A phenylalanine on one of the target's helices lies at the centre of this site, between a second phenylalanine and a group of aliphatic side chains from the neighbouring strands. The target is a nuclear transport factor 2 family protein from an unclassified Novosphingobium, and the sequence used may represent one domain of it. All structures and binding effects described here are model predictions, and experiments might show otherwise.

Target sequence: MATPTELVTHFVDLWEKDDGFTEAVNSYFTDNTVWENHGLLTTTGKEQALGFYHEFSKATGMTGMKIDMLAIAETGNKVLTHRIDRIIDANGTEVMTVPVMGIFEIDNGKIAAWRDYFDTLKNSPPSQ

Starting sequence of the 82-residue minibinder: SNAFVNYKVEENPEAEKASDQLKRKVGFYAFMALLRAAHEGKPIVLGLDLQDSKGQKAEVTITVTPDEENGLYIVRIYVKLQ

Here is the predicted structure of the unmutated complex.
């Protein structure tokens, strides 16, 4: 049986593949999974999560992501991550770089909750 | 309409002349501002100095205000290319 850390690592690794976020959600979410983008929006279940991802992709021009996993730690059924999420467009250009602190709660080999904390309005990213 | 927030976007003509990369950065910040405004139930004003990888620069102002009569948010984007 995969550890919570192994599950989360694979979940995040899928994001880098073509259509990989959809595969990740279909594989690891349930209809009750809570995905919180702190202070912005919280979704419940696969359908709402994929709907949000679609709208975010339309707004940003994102077609892919590259993820730097800077730190990962496990306590019981919880996994804490410190990541850099890089938004990639159709030309392979990094449009945005988002430092993120996230927590995942794992239950029966699925993600029960995923909460991301990041600052997009307080500190403008450097010019790139 | 989308599943999360009803909104409309108003842009000045210069916004259409921005590079694709600048437009995508603007789209990111506008979407975040929209979600924040809806979450807090308050208007948002965001001022940004943006640059693309080829050195095109823009001063950008994004405002998000509720239109309670019509049940939506108005996202106003003002771009000044430099």

The central phenylalanine is target F56. The binder lays its second helix across this residue, while its N-terminal loop and second strand reach the margins of the site. Each variant carries one binder substitution and is compared with the parent, the best design up to that point.

Introduced into the starting design, R36Q produces no net change in predicted binding. Binder R36, late in the second helix, packs against target L40 and hydrogen-bonds to the backbone of target G39. Glutamine gives up both and bonds to the backbone of target L121. One polar contact seems to substitute for another, with no need for a positive charge. The parent keeps R36.

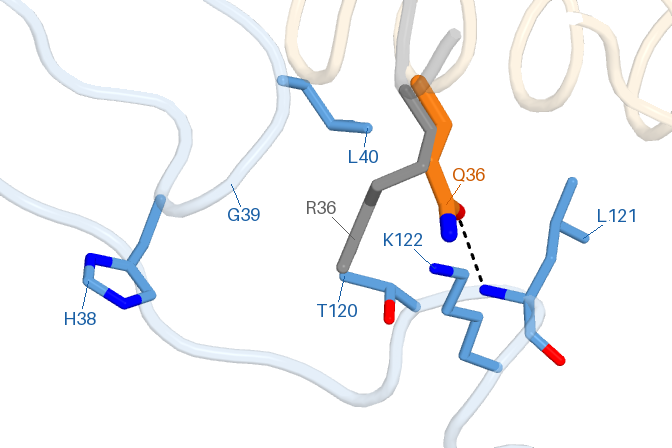
R36Q near target H38, G39, L40 and T120–K122, with the old side chain in gray, the new one in orange and target residues in blue, as in all close-ups. Each close-up shows one of several predicted models, with close polar atoms joined by dashes; the text goes by what most predictions agree on, which may be fewer bonds.

With F31R in place, the binder is predicted to underperform the parent by a wide margin. Binder F31, midway along the same helix, rests against target F52, E55, F56 and A59, whereas the arginine variant cannot be placed reliably on the target. Although E55 offers a possible charge partner, the patch is mostly nonpolar and probably suits a ring better than a strongly hydrated cation. F31 is retained.

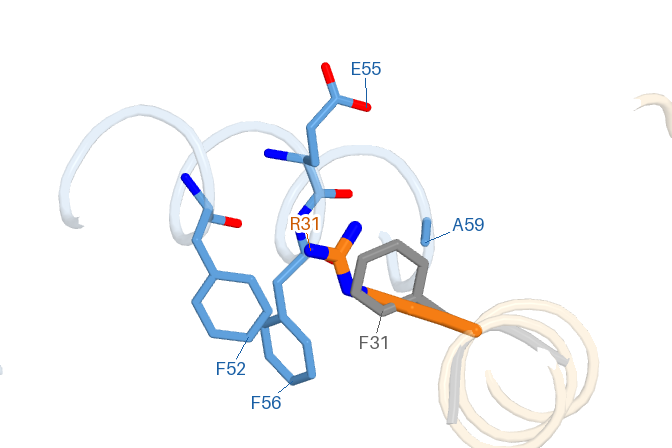
F31R, laid onto the earlier design's pose, with target F52, E55, F56 and A59.

Following Y29F, predicted affinity falls sharply. Both rings at this helical position contact target M96, but the binder shifts, and binder F4 loses target T43 and Q48 while binder R24 loses target T60. Only a hydroxyl has been removed, and it has no identified hydrogen bond to the target, so the local contacts do not explain the size of the effect. Y29 stays.

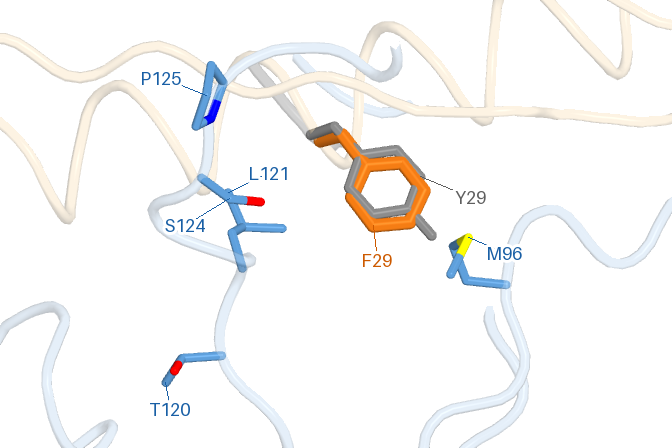
Y29F with target M96, T120, L121, S124 and P125.

F28M produces a large loss in predicted binding. Binder F28 sits in a hollow formed by target F56 and T60 on the helical side and I87, M96 and V98 on the strand side. With methionine, the model finds no dependable binding arrangement. A flexible chain, though hydrophobic, presumably cannot bridge these walls as a flat, rigid ring does. The substitution is dropped.

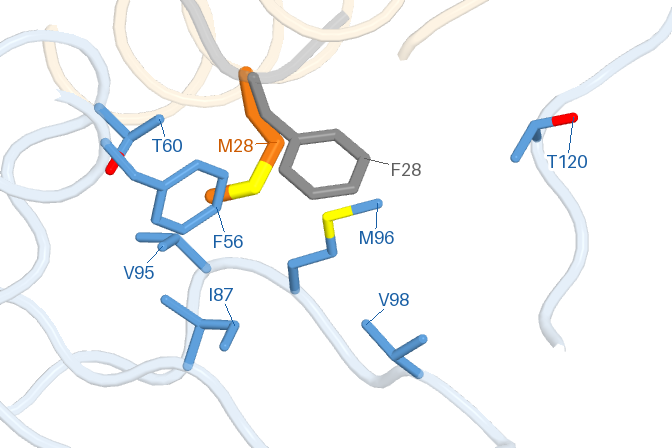
F28M with target F56, T60, I87, V95, M96, V98 and T120.

With F31N, the modelled binder falls far short of the parent. As with arginine, the placement becomes uncertain, and nothing dependable replaces the packing of F31 against target F52, E55, F56 and A59. Since a short neutral amide and a long cation fare alike, loss of the nonpolar ring is the likeliest common cause. The parent is unchanged.

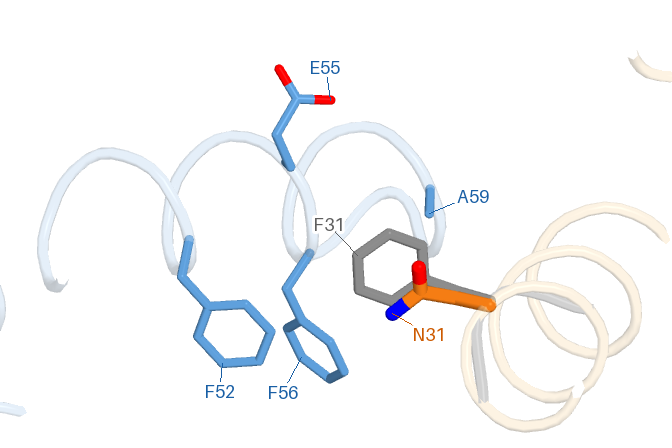
F31N, laid onto the earlier design's pose, with target F52, E55, F56 and A59.

In the case of N2K, affinity is expected to stay put. Binder N2, in the N-terminal loop, touches target E55, but lysine finds no lasting partner. Nearby, binder A3 picks up target Q48 as binder F4 releases Q48 and T43. The loop appears able to rearrange at little cost, and N2 is kept.

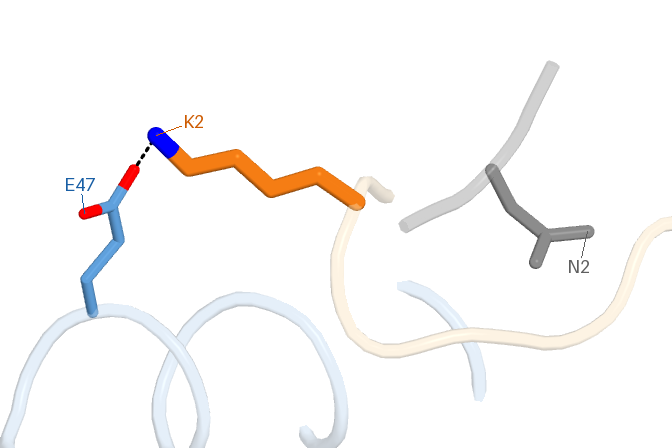
N2K near target E47, with the old binder laid onto the new pose.

Introduced into the parent, Y29I produces a large predicted loss of binding. Tyrosine lies against target M96, while the isoleucine variant has no well-defined position on the target. Taken with Y29F, this suggests that hydrophobicity alone is insufficient and that the reach or polar tip of tyrosine matters. Isoleucine is not carried forward.

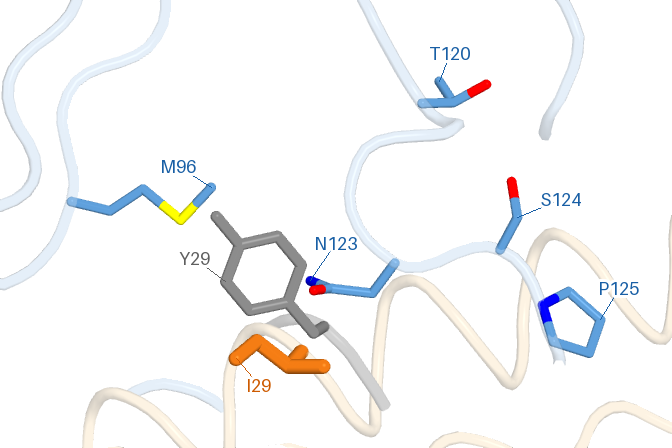
Y29I with target M96, T120 and N123–P125.

With F28G in place, the binder is predicted to underperform the parent. Glycine leaves the hollow around target F56, I87 and V98 unfilled and only grazes target A59, T60 and M96. Binder K25 gains packing on target V95 and binder M32 on target F118, but binder F4 loses target T43 and Q48, and binder R24 loses target T60. Both replacements at position 28 point to a need for the ring. The loss is smaller than with methionine, so side-chain volume alone does not account for the results. F28 remains.

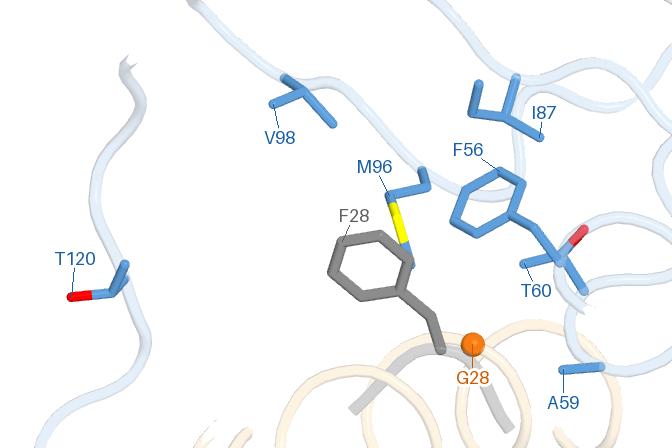
F28G with target F56, A59, T60, I87, M96, V98 and T120.

Given N2R, affinity will probably hold steady. Like lysine, arginine gives up the contact with target E55 and makes no persistent new one. Binder F4 also lets go of target Q48, and binder R24 of target T60. Neither cation turns the nearby glutamate into a salt-bridge partner, perhaps because the chain end is mobile and solvated. The parent again keeps N2.

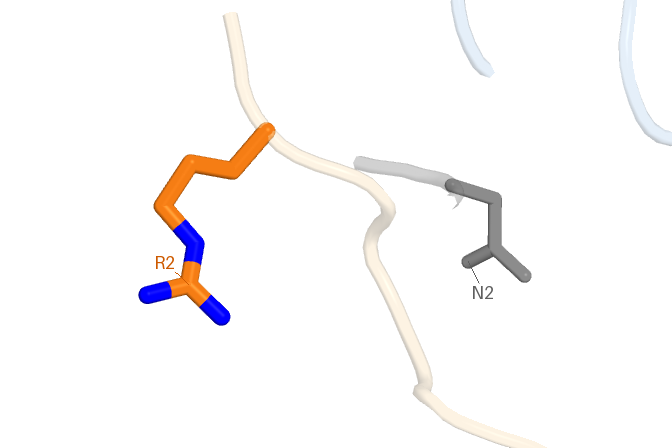
N2R, with the old binder laid onto the new pose and no target residue close enough to be drawn.

M32N produces no net change in computed binding. Binder M32, on the second helix, touches target F56. Asparagine instead meets target L40 and T120 and hydrogen-bonds to the T120 backbone. Binder Y29 gains target T120 and K122, binder L48 also reaches K122, and binder F4 loses target T43. Unlike its neighbour at 31, this position accepts an amide, plausibly because loop backbone is within reach to satisfy it. M32 is retained.

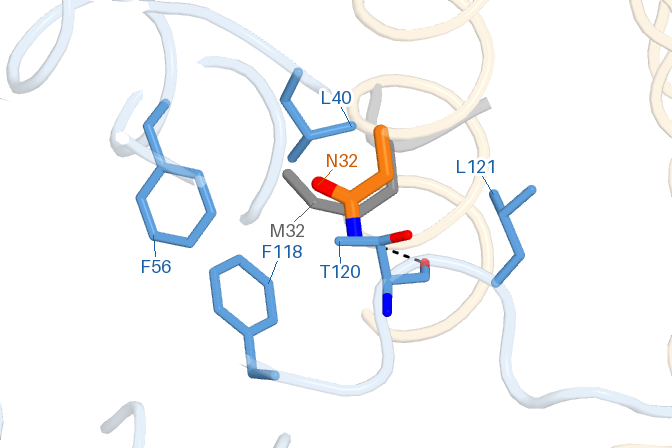
M32N with target L40, F56, F118, T120 and L121.

With I44L in place, the binder is predicted to outbind the parent. Position 44 lies on the second strand, and neither residue makes sustained contact with the target, so the interface does not explain the gain. Moving the side-chain branch away from the backbone may improve packing within the binder. The I44L variant becomes the parent.

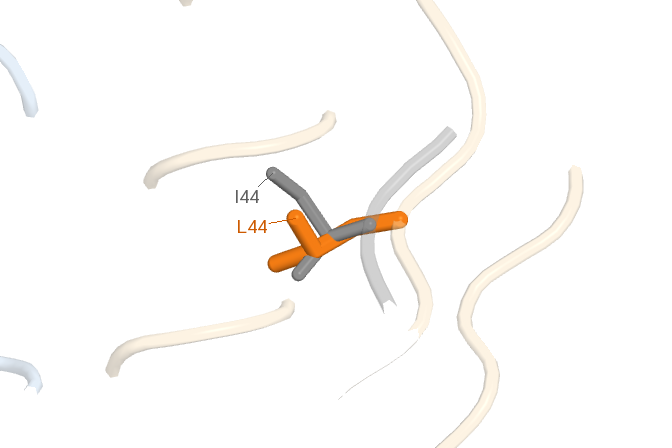
I44L, with no target residue close enough to be drawn.

Following Y29W on this new parent, affinity is expected to decrease. Tryptophan preserves the contact with target M96 and adds one with target L121, so broader contact is no guarantee of improvement. The loss is milder than those of phenylalanine and isoleucine on the earlier parent. One reading is that an aromatic ring with a polar group partly mimics tyrosine, although the indole differs in shape. Y29 is kept.

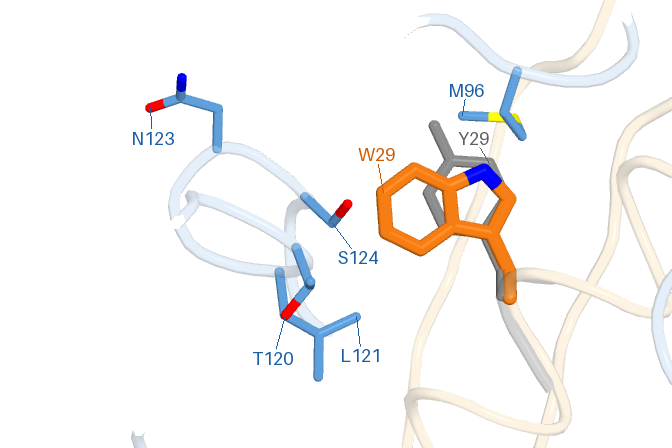
Y29W with target M96, T120, L121, N123 and S124.

Introduced into the parent, V5P produces a gain in predicted binding. Neither valine nor proline at this N-terminal loop position holds a contact with the target. Proline restricts backbone rotation and may steady the adjacent binder residue 4, which does touch the target, but the contacts cannot confirm this. The parent is now I44L+V5P.

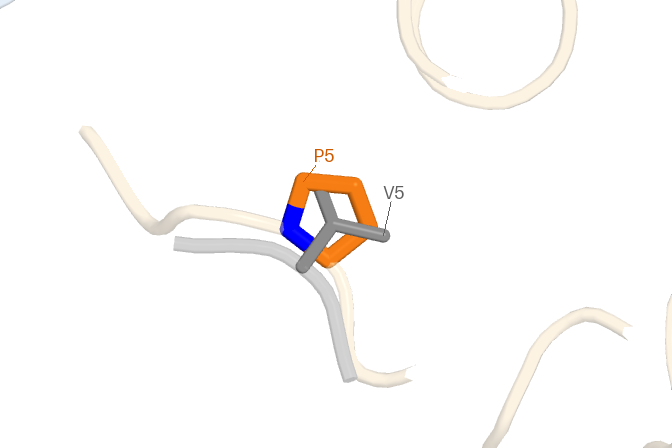
V5P, with no target residue close enough to be drawn.

With G47P, the modelled binder matches the parent. Binder G47, in the second strand, only brushes target N123, S124 and P125. Proline settles against P125, and binder A3 gains target L41. The added packing may be too peripheral to matter, or may be offset by the poor fit of proline in a strand. G47 stays.

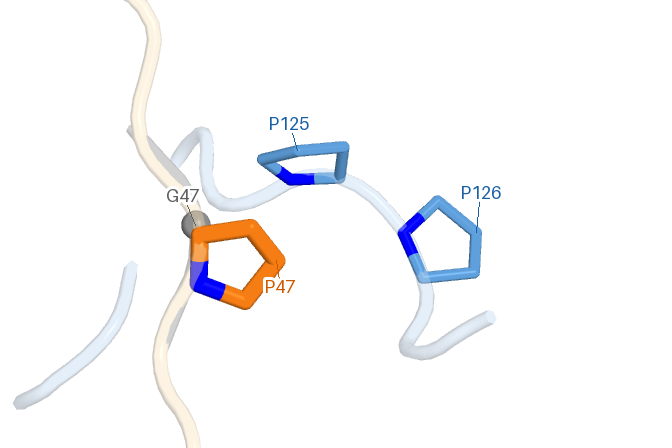
G47P with target P125 and P126.

In the case of F4V, affinity is predicted to increase. In the current parent, binder F4 lies against target F52 and E55, and valine maintains both contacts. Binder A3 gains target L41, while binder L35 loses target F52. The ring is evidently dispensable in the model, and a smaller nonpolar group may let the loop sit more comfortably. The parent becomes I44L+V5P+F4V.

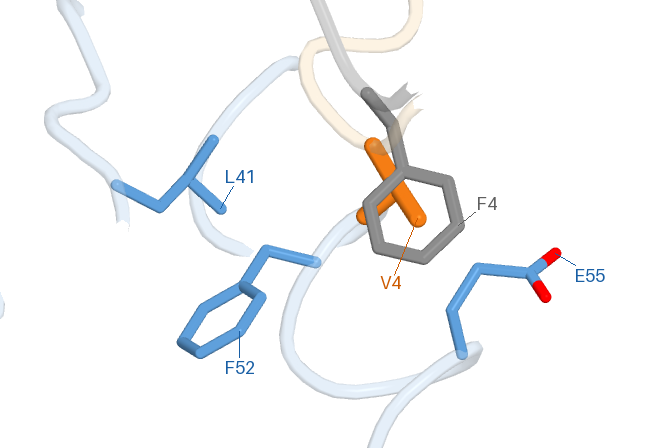
F4V with target L41, F52 and E55.

H39F produces no net change in predicted binding. At the end of the binder's second helix, histidine and phenylalanine both lie against target G39 and L40. This edge of the site seems to accept a flat ring regardless of its polarity. The parent keeps histidine.

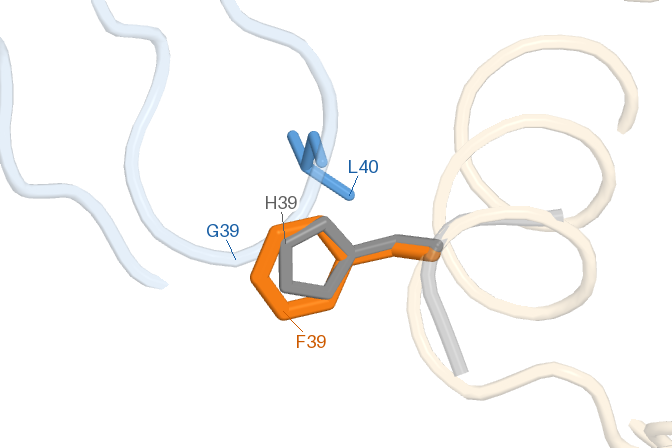
H39F with target G39 and L40.

With L46I in place, the binder is expected to match the parent. Binder L46, on the second strand, contacts target L121, and isoleucine preserves this while also reaching target S124. The two isomers probably present a similar nonpolar surface to this loop. L46 is retained.

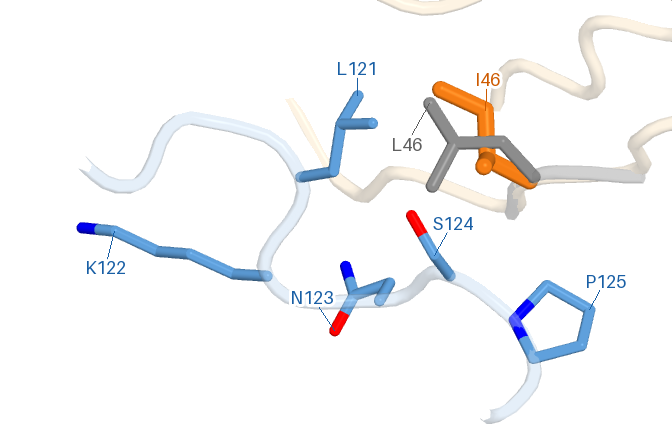
L46I with target L121, K122, N123, S124 and P125.

The best design overall is F4V+V5P+I44L. It is predicted to bind far better than the starting design, and its interface is modelled with confidence.

Final sequence: SNAVPNYKVEENPEAEKASDQLKRKVGFYAFMALLRAAHEGKPLVLGLDLQDSKGQKAEVTITVTPDEENGLYIVRIYVKLQ

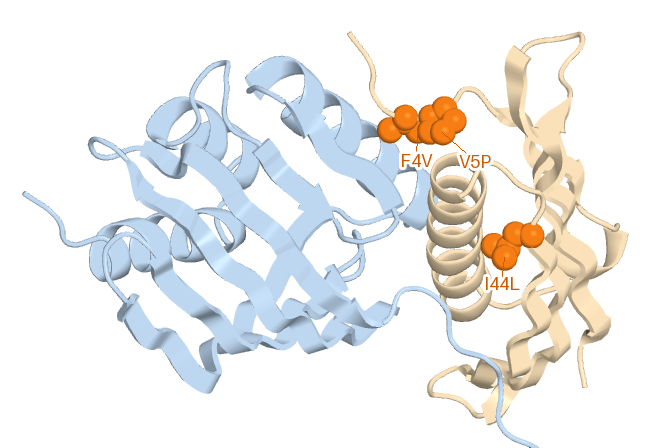
The whole final complex, with the target in pale blue, the binder in pale orange and side chains that differ from the start as orange spheres.

For this target, the predictions favor a helix carrying three particular aromatic residues: binder F28 in the hollow of target F56, T60, I87, M96 and V98, binder F31 against target F52, E55, F56 and A59, and binder Y29 beside target M96. They argue against methionine or glycine at 28, polar or charged groups at 31, and even close relatives of tyrosine at 29. Around this core, binder R24 forms a salt bridge with target D89, binder K25 hydrogen-bonds to the backbone of target V95, and binder L35 covers target L40 and L41, although none of these positions is tested by substitution.

The margins are more permissive. Binder position 32 accepts methionine or asparagine, 36 arginine or glutamine, 39 histidine or phenylalanine, 46 leucine or isoleucine, and 47 glycine or proline, while a positive charge at 2 brings no predicted benefit. The modelled gains come from a compact valine at 4, facing target F52 and E55, and from proline at 5 and leucine at 44, which have no steady contact with the target. The predictions therefore favor preserving the aromatic core and refining the loop and scaffold around it.